# An antibody Fv against an Rrf2 family regulator, swap by swap

The surface covered by this antibody Fv joined a helix and the loop after it to a second helical stretch and the C-terminal tail of the target, an Rrf2 family transcriptional regulator from a candidate division WOR-3 bacterium. All structures and binding effects described here came from computation, not experiment.

Target sequence: MVKISQKTRYAVRALIRLSTYGNEGTTLKQISFKENIPLKFLEQIFSALVKAGILESKRGAEGGYRLKKDLSEITLYEVMKALREDVKLARCFDFVKKECPLAEYCSVESFWKELQNKITKIFEETTLGRK

Starting design: VH: QVQLVQSGAEVKKPGASVKVSCKASGYTFGTNLMHWVRQAPGQGLEWIGKIGIDYGIPHFNQKFEDRATLTVDRSTSTVYMELSSLRSEDTAVYYCAKDSTKGIEYWGQGTTVTVSS VL: DIQMTQSPSSLSASVGDRVTITCRTSGNADRRIAWYQQKPGKAPKLLIYNADKLADAVPSRFSGSGSGTDYTLTISSLQPEDFATYYCQHSSSELHTFGGGTKVEIK

Folding the sequences together gives this model.
Amino acid sequence: MVKISQKTRYAVRALIRLSTYGNEGTTLKQISFKENIPLKFLEQIFSALVKAGILESKRGAEGGYRLKKDLSEITLYEVMKALREDVKLARCFDFVKKECPLAEYCSVESFWKELQNKITKIFEETTLGRK
Amino acid sequence: QVQLVQSGAEVKKPGASVKVSCKASGYTFGTNLMHWVRQAPGQGLEWIGKIGIDYGIPHFNQKFEDRATLTVDRSTSTVYMELSSLRSEDTAVYYCAKDSTKGIEYWGQGTTVTVSS
Amino acid sequence: DIQMTQSPSSLSASVGDRVTITCRTSGNADRRIAWYQQKPGKAPKLLIYNADKLADAVPSRFSGSGSGTDYTLTISSLQPEDFATYYCQHSSSELHTFGGGTKVEIK
């Protein structure tokens, strides 16, 4: 079953909240308070999102974070990728391909690859902005 | 080009409510914040609040927090500001304004609200 | 909340004069100051953002400066179209506050 992790759900909620502060952005404490997300968990999430170029840390007396681009330009796929999560449908996509012991299943591998590609494309096309 | 067109002038009695609309065009609706600012006759500018277009999440000046409501209708690309329990000092021109990376940059034409008995 | 004290409240000047308007904040504004021009019956127009950056299509005779609690708008050589009311404005993550305004009138 494809399931969105708590880490990804927290990241999406935090990014949406952050967007409501505009160019000024806000602090992790403010987001933690407003979204009821543990501060240490947010620290890990935002560190990864900064490294991925989704948001930037602010300099200045107050510090904090702001978005580097609009919610409409942030895909769910890139958020998940920044958090090192994936959407693999089957464990056979994790196998070393040379060690596939079931050669007869090679004829159906393309069917599952095609489905996986469609699912991946949905995440790549899904942004955090409302259309 | 970004355009914000507001609803027409209103005349209200004390204690009533007013709802001002702001229809946006010329950009992808839902990508920024919409501000509301008022100006009483002969007075300066006063910020009322802002709303995130995508999810309808508002922030208010504390002065208005218990009387003001901001909403978004994405199907019509329209933002609304409602002010309840009107008093004579609420007589003002009400502006909607869209922010940009520079500041509160694009302004509607303004809506005159007159509160008199 | 940061309080904004804008001075003077009004001034009279002639075309060609150098005009300086000040905005003092009750606490450190961290250069999150914008300046607006407003003519009678019109919406405000953004002139300066981030204390010293010109908005698009704003003439270079307008400049902003300042830090901490003290900020200024300068018009180096006043033109006929510059007679208007000017507002400073501070932005934080949750609040936006305008100064009281400075009316610039023809002498």

Numbering is sequential along each chain. At the start, heavy-chain CDR-H1 and CDR-H2 surrounded target T20, CDR-H2 also reached the tail at L128 and R130, and CDR-H3 met N23. The light chain lay against target Y21, E24 and T26. Each variant was built on, and compared with, the best design so far, called the working design.

## Heavy-chain S100→T + T101→R

Both original residues hydrogen-bonded to target N23 through their backbones. The variant scored above the starting design and became the working design. Those bonds survived, and R101 added a salt bridge to target E73. Arginine's reach and charge probably helped, although T100 may have contributed.

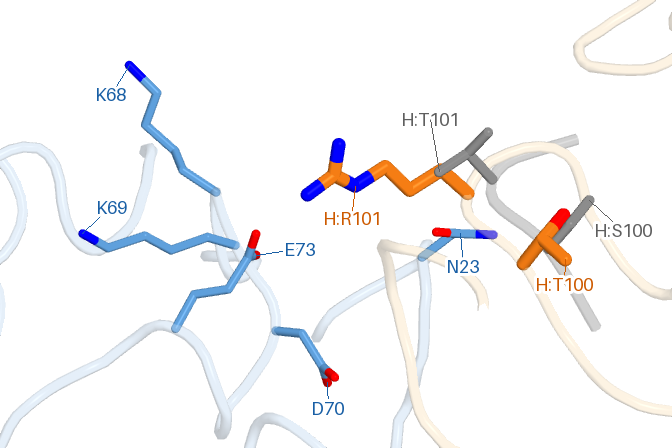
Heavy-chain S100→T + T101→R near target N23, D70 and E73, with old side chains gray, new ones orange and target residues blue. Each close-up shows one of several predicted models, with close polar atoms joined by dashes; a bond that most other predictions lack is treated as absent in the text.

## Heavy-chain Y27→D + D54→T

Y27 grazed target K131, while D54 rested against L71 and G129 and hydrogen-bonded to the R130 backbone. This pair underperformed badly in silico. No reliable binding arrangement emerged; shortening position 54 may have loosened the hold on the tail.

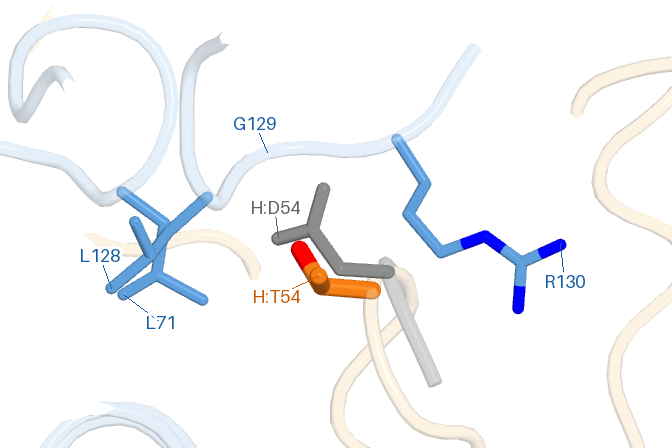
Heavy-chain D54→T, laid onto the earlier design's pose, near target L71, G129 and R130.

## Heavy-chain L33→T + light-chain R32→T

L33 lay against target T20, and R32 formed a salt bridge with E24. Predicted binding was much weaker. The Fv shifted, T33 only brushed S19 and T20, T32 had no lasting contact, and heavy-chain R101 lost E73. Both threonines were probably too short to replace the original contacts.

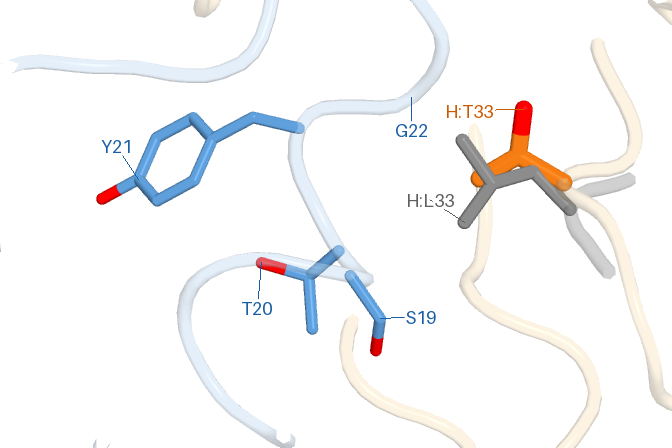
Heavy-chain L33→T beside target S19 through G22.

## Heavy-chain F29→W + light-chain S92→E

F29 skimmed target E73, and S92 skimmed E24. The variant was inferior by the score. W29 now brushed D70, and E92 stayed marginally in touch with E24. Like-charge repulsion there was possible, but such faint contacts explained little.

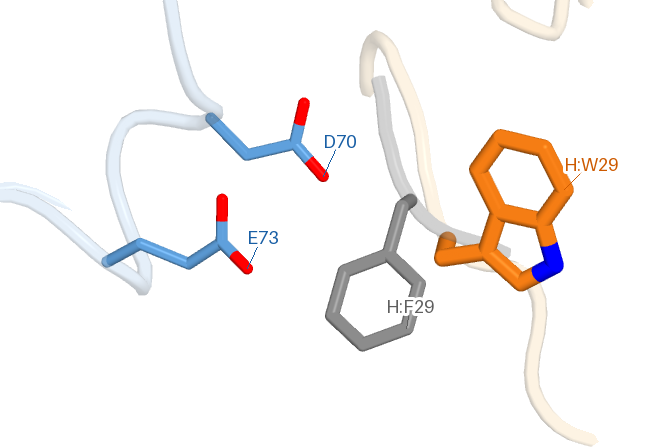
Heavy-chain F29→W near target D70 and E73.

## Heavy-chain F29→V + K50→S

F29 was at the fringe of target E73, whereas K50 hydrogen-bonded to the Y21 backbone. The result scored far below the working design. Neither replacement kept steady contact, and the Fv moved, losing packing against R130 and the E73 salt bridge. Serine probably could not span the distance lysine had.

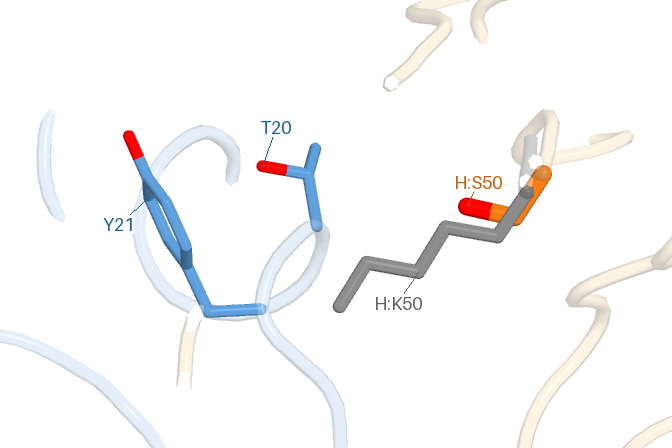
Heavy-chain K50→S near target T20 and Y21.

## Heavy-chain N32→S + light-chain S92→I

N32 had no consistent target contact, and S92 only grazed E24. The variant was predicted to bind much more weakly. Local contacts were unchanged, yet heavy-chain T100 lost its bond to N23 and R101 its bridge to E73. The effect seemed indirect, its cause unclear.

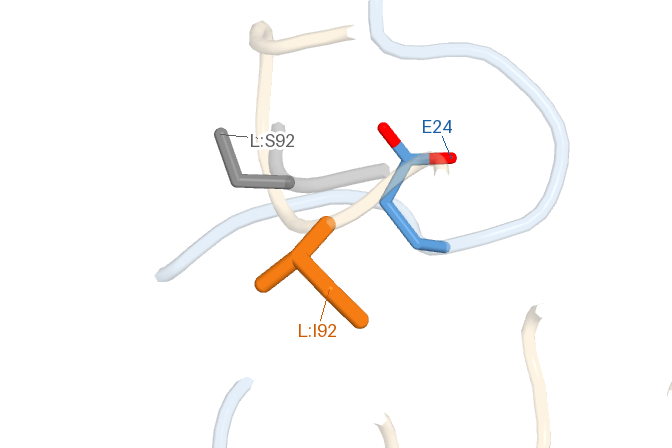
Light-chain S92→I beside target E24.

## Heavy-chain R101→Y + light-chain S93→D

R101 engaged target N23 and E73; S93 lay against Y21 and T26 and hydrogen-bonded to the G25 backbone. By the score, this variant was far inferior. Y101 kept the backbone bond but could not form a salt bridge, and heavy-chain T100 lost N23. D93 bonded to T26 and light-chain E94 paired with target K34, apparently without compensating.

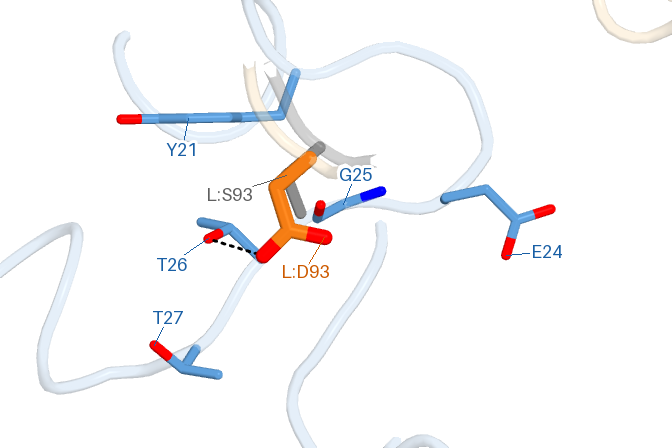
Light-chain S93→D near target Y21, G25 and T26.

## Heavy-chain Y27→V + L33→Y

Y27 lightly touched target K131, and L33 sat against T20. The variant fell far below the working design in score. It could not be placed with confidence, perhaps because tyrosine crowded the space beside T20.

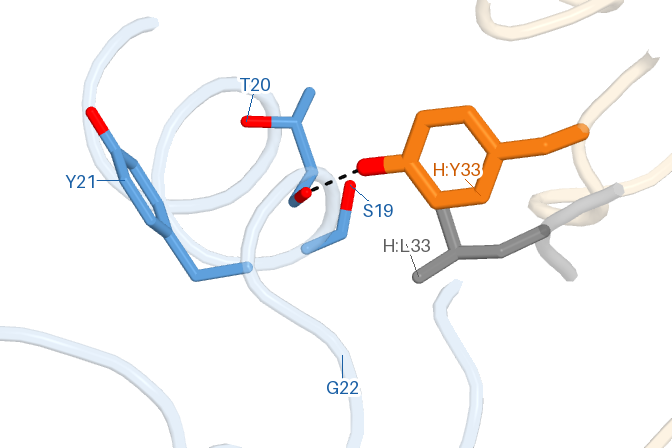
Heavy-chain L33→Y beside target S19 through G22.

## Heavy-chain H59→Y + R101→H

H59 contacted target T20 and Y21, hydrogen-bonding to T20's side chain and backbone; R101 engaged N23 and E73. The variant underperformed in silico. Y59 bonded to R17 and T20, and light-chain E94 gained a salt bridge to K34. However, H59's bond to the T20 backbone, the E73 bridge and heavy-chain T100's bond to N23 disappeared, probably outweighing the gains.

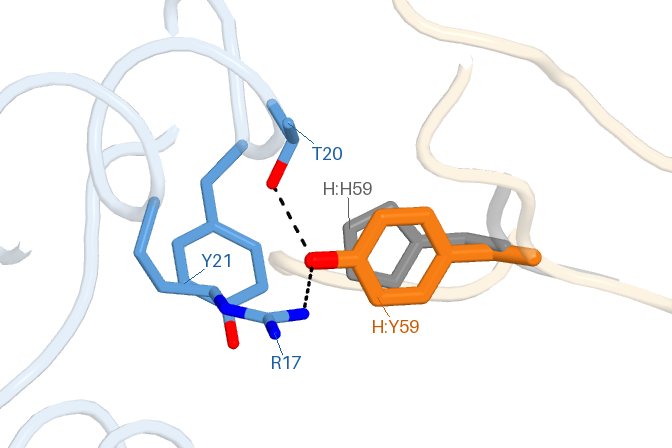
Heavy-chain H59→Y near target R17, T20 and Y21.

## Heavy-chain D99→K + K102→M

Both original residues brushed target N23, and D99 also G22. Binding was predicted to be far weaker. No dependable pose resulted; reversing one charge and removing another may have disturbed the shape of CDR-H3.

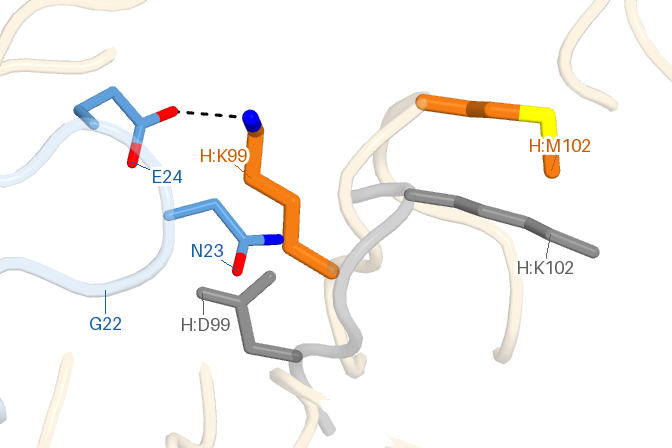
Heavy-chain D99→K + K102→M near target G22, N23 and E24.

## Heavy-chain L33→Y + I57→L

L33 and I57 both leaned on target T20. This combination scored far below the working design. As in the earlier Y33 variant, placement was uncertain, casting suspicion on tyrosine's bulk without isolating it.

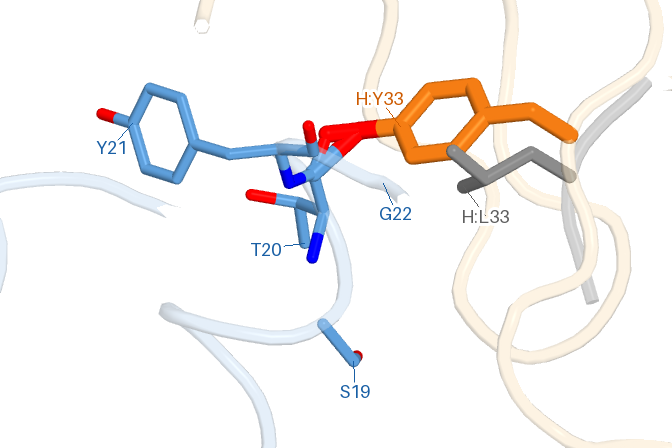
Heavy-chain L33→Y beside target T20 and its neighbors.

## Heavy-chain I57→L + H59→F

Both original side chains touched target T20, with H59 supplying hydrogen bonds and also contacting Y21. The variant underperformed by a wide margin in silico. Packing persisted, but phenylalanine could not make those bonds, a likely cost. Heavy-chain R101 also left E73 and approached the like-charged target R66.

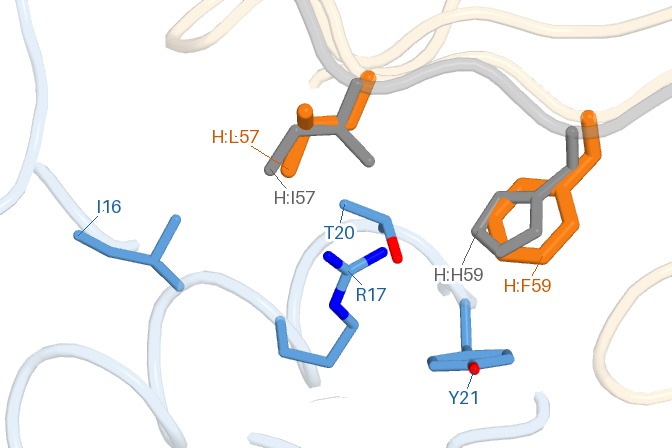
Heavy-chain I57→L + H59→F near target R17, T20 and Y21.

## Heavy-chain Y27→Q + light-chain S93→W

Y27 skimmed target K131; S93 contacted Y21, G25 and T26. The pair proved much inferior by the score. Q27 made no steady contact. W93 spread to T27 and K58 but lacked serine's hydrogen bond, while heavy-chain T100 lost N23 and R101 lost E73. The larger ring may have displaced the antibody's hold on this loop.

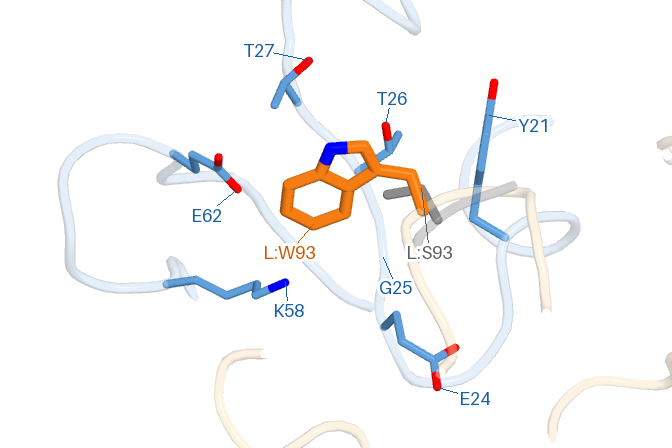
Light-chain S93→W near target Y21, T26, T27 and K58.

## Heavy-chain T100→L + light-chain S93→V

T100 hydrogen-bonded through its backbone to target N23, and S93 bonded to the G25 backbone. The variant was predicted to bind far more weakly. Its pose was unresolved; hydrophobic replacements may have suited this polar loop poorly.

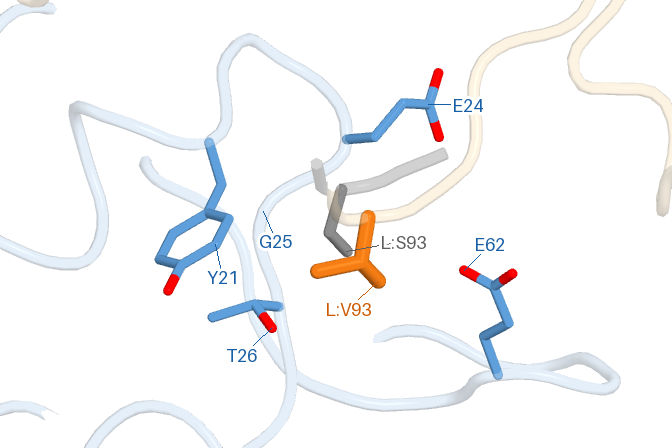
Light-chain S93→V near target Y21, G25 and T26.

## Heavy-chain G30→P + D54→Y

G30 grazed target D70, while D54 touched L71 and G129 and bonded to the R130 backbone. The variant scored well below the working design, a large drop. P30 still grazed D70. Y54 contacted more of the surface and bonded to D70, but the R130 backbone bond and the E73 bridge vanished. Those losses, or proline's rigidity, may have been responsible.

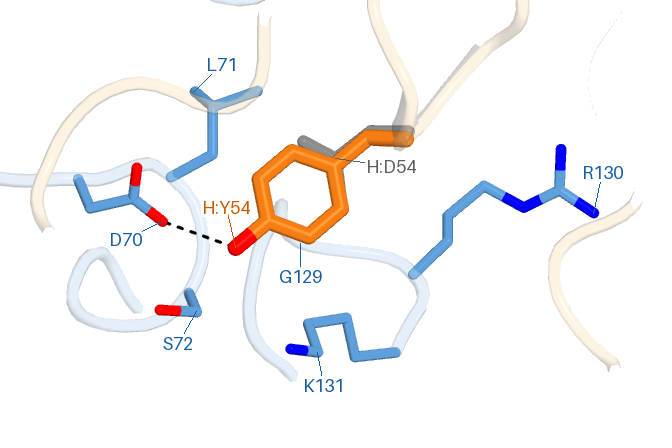
Heavy-chain D54→Y near target D70, L71, G129 and R130.

## Heavy-chain F29→H + G103→N

F29 and G103 made glancing contact with target E73 and N23, respectively. The variant outperformed the working design in silico and replaced it. H29 hydrogen-bonded to D70, while N103 stayed peripheral. Heavy-chain Y27 gained contacts with S72 and K131, and T31 with S19, although Y55 lost its packing against R130. A compact polar ring plausibly suited this acidic patch, though neither swap was tested alone.

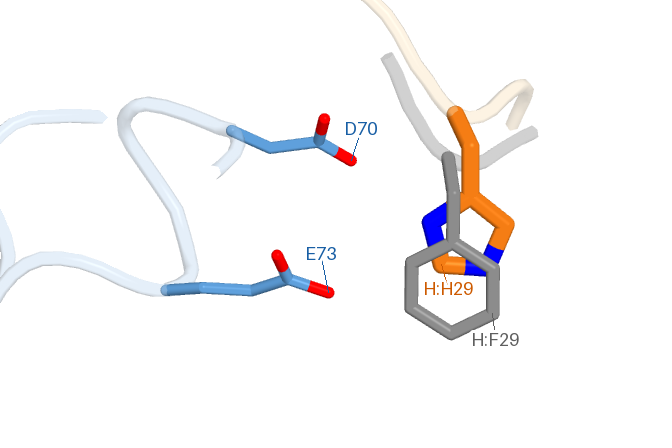
Heavy-chain F29→H near target D70 and E73.

## Heavy-chain T100→Y + light-chain S93→D

T100 held its backbone bond to target N23, and S93 rested against Y21. Predicted binding weakened sharply, and no trustworthy pose was found. D93 had allowed a pose earlier, so bulk at position 100 was the likelier disruption.

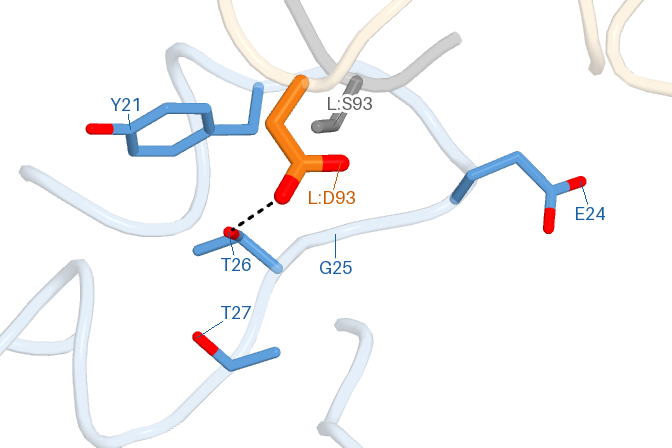
Light-chain S93→D near target Y21, E24 and T26.

## The final design

The best design carried heavy-chain F29→H + S100→T + T101→R + G103→N and scored far above the start. In its confidently modelled interface, R101 paired with target D70 rather than E73.

Final sequences: VH: QVQLVQSGAEVKKPGASVKVSCKASGYTHGTNLMHWVRQAPGQGLEWIGKIGIDYGIPHFNQKFEDRATLTVDRSTSTVYMELSSLRSEDTAVYYCAKDTRKNIEYWGQGTTVTVSS VL: DIQMTQSPSSLSASVGDRVTITCRTSGNADRRIAWYQQKPGKAPKLLIYNADKLADAVPSRFSGSGSGTDYTLTISSLQPEDFATYYCQHSSSELHTFGGGTKVEIK

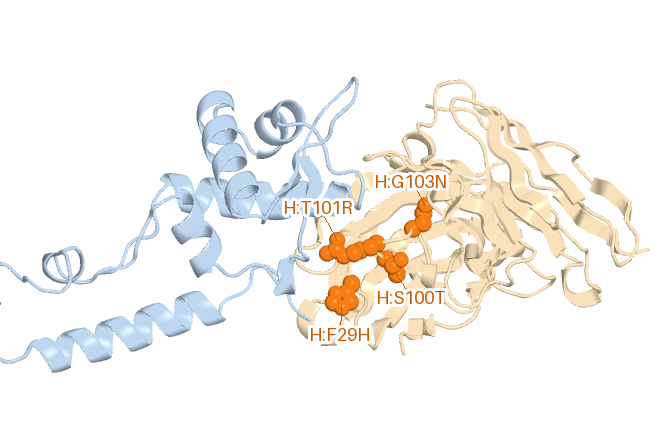
The final complex, with target pale blue, binder pale orange and side chains differing from the start as orange spheres.

## What this target wants

The predictions favored enclosing target T20 with moderately sized aliphatic side chains, heavy-chain L33 and I57, alongside hydrogen-bonding H59 and long K50. Target N23 was held by the backbone of heavy-chain positions 100 and 101, with a small residue preferred at 100. The acidic D70/E73 patch suited a long cation at heavy-chain 101 and polar rings at 27 and 29.

At the edges, the favored design kept heavy-chain D54 and Y55 bonded to the target's tail, light-chain R32 paired with target E24, and small, polar light-chain S93 beside target Y21.

The predictions argued against bulk at heavy-chain 33, 54 and 100 or light-chain 93, against removing the charge at heavy-chain 101, and against trading hydrogen bonds for extra packing. Because swaps always came in pairs, these single-position preferences remained inferences.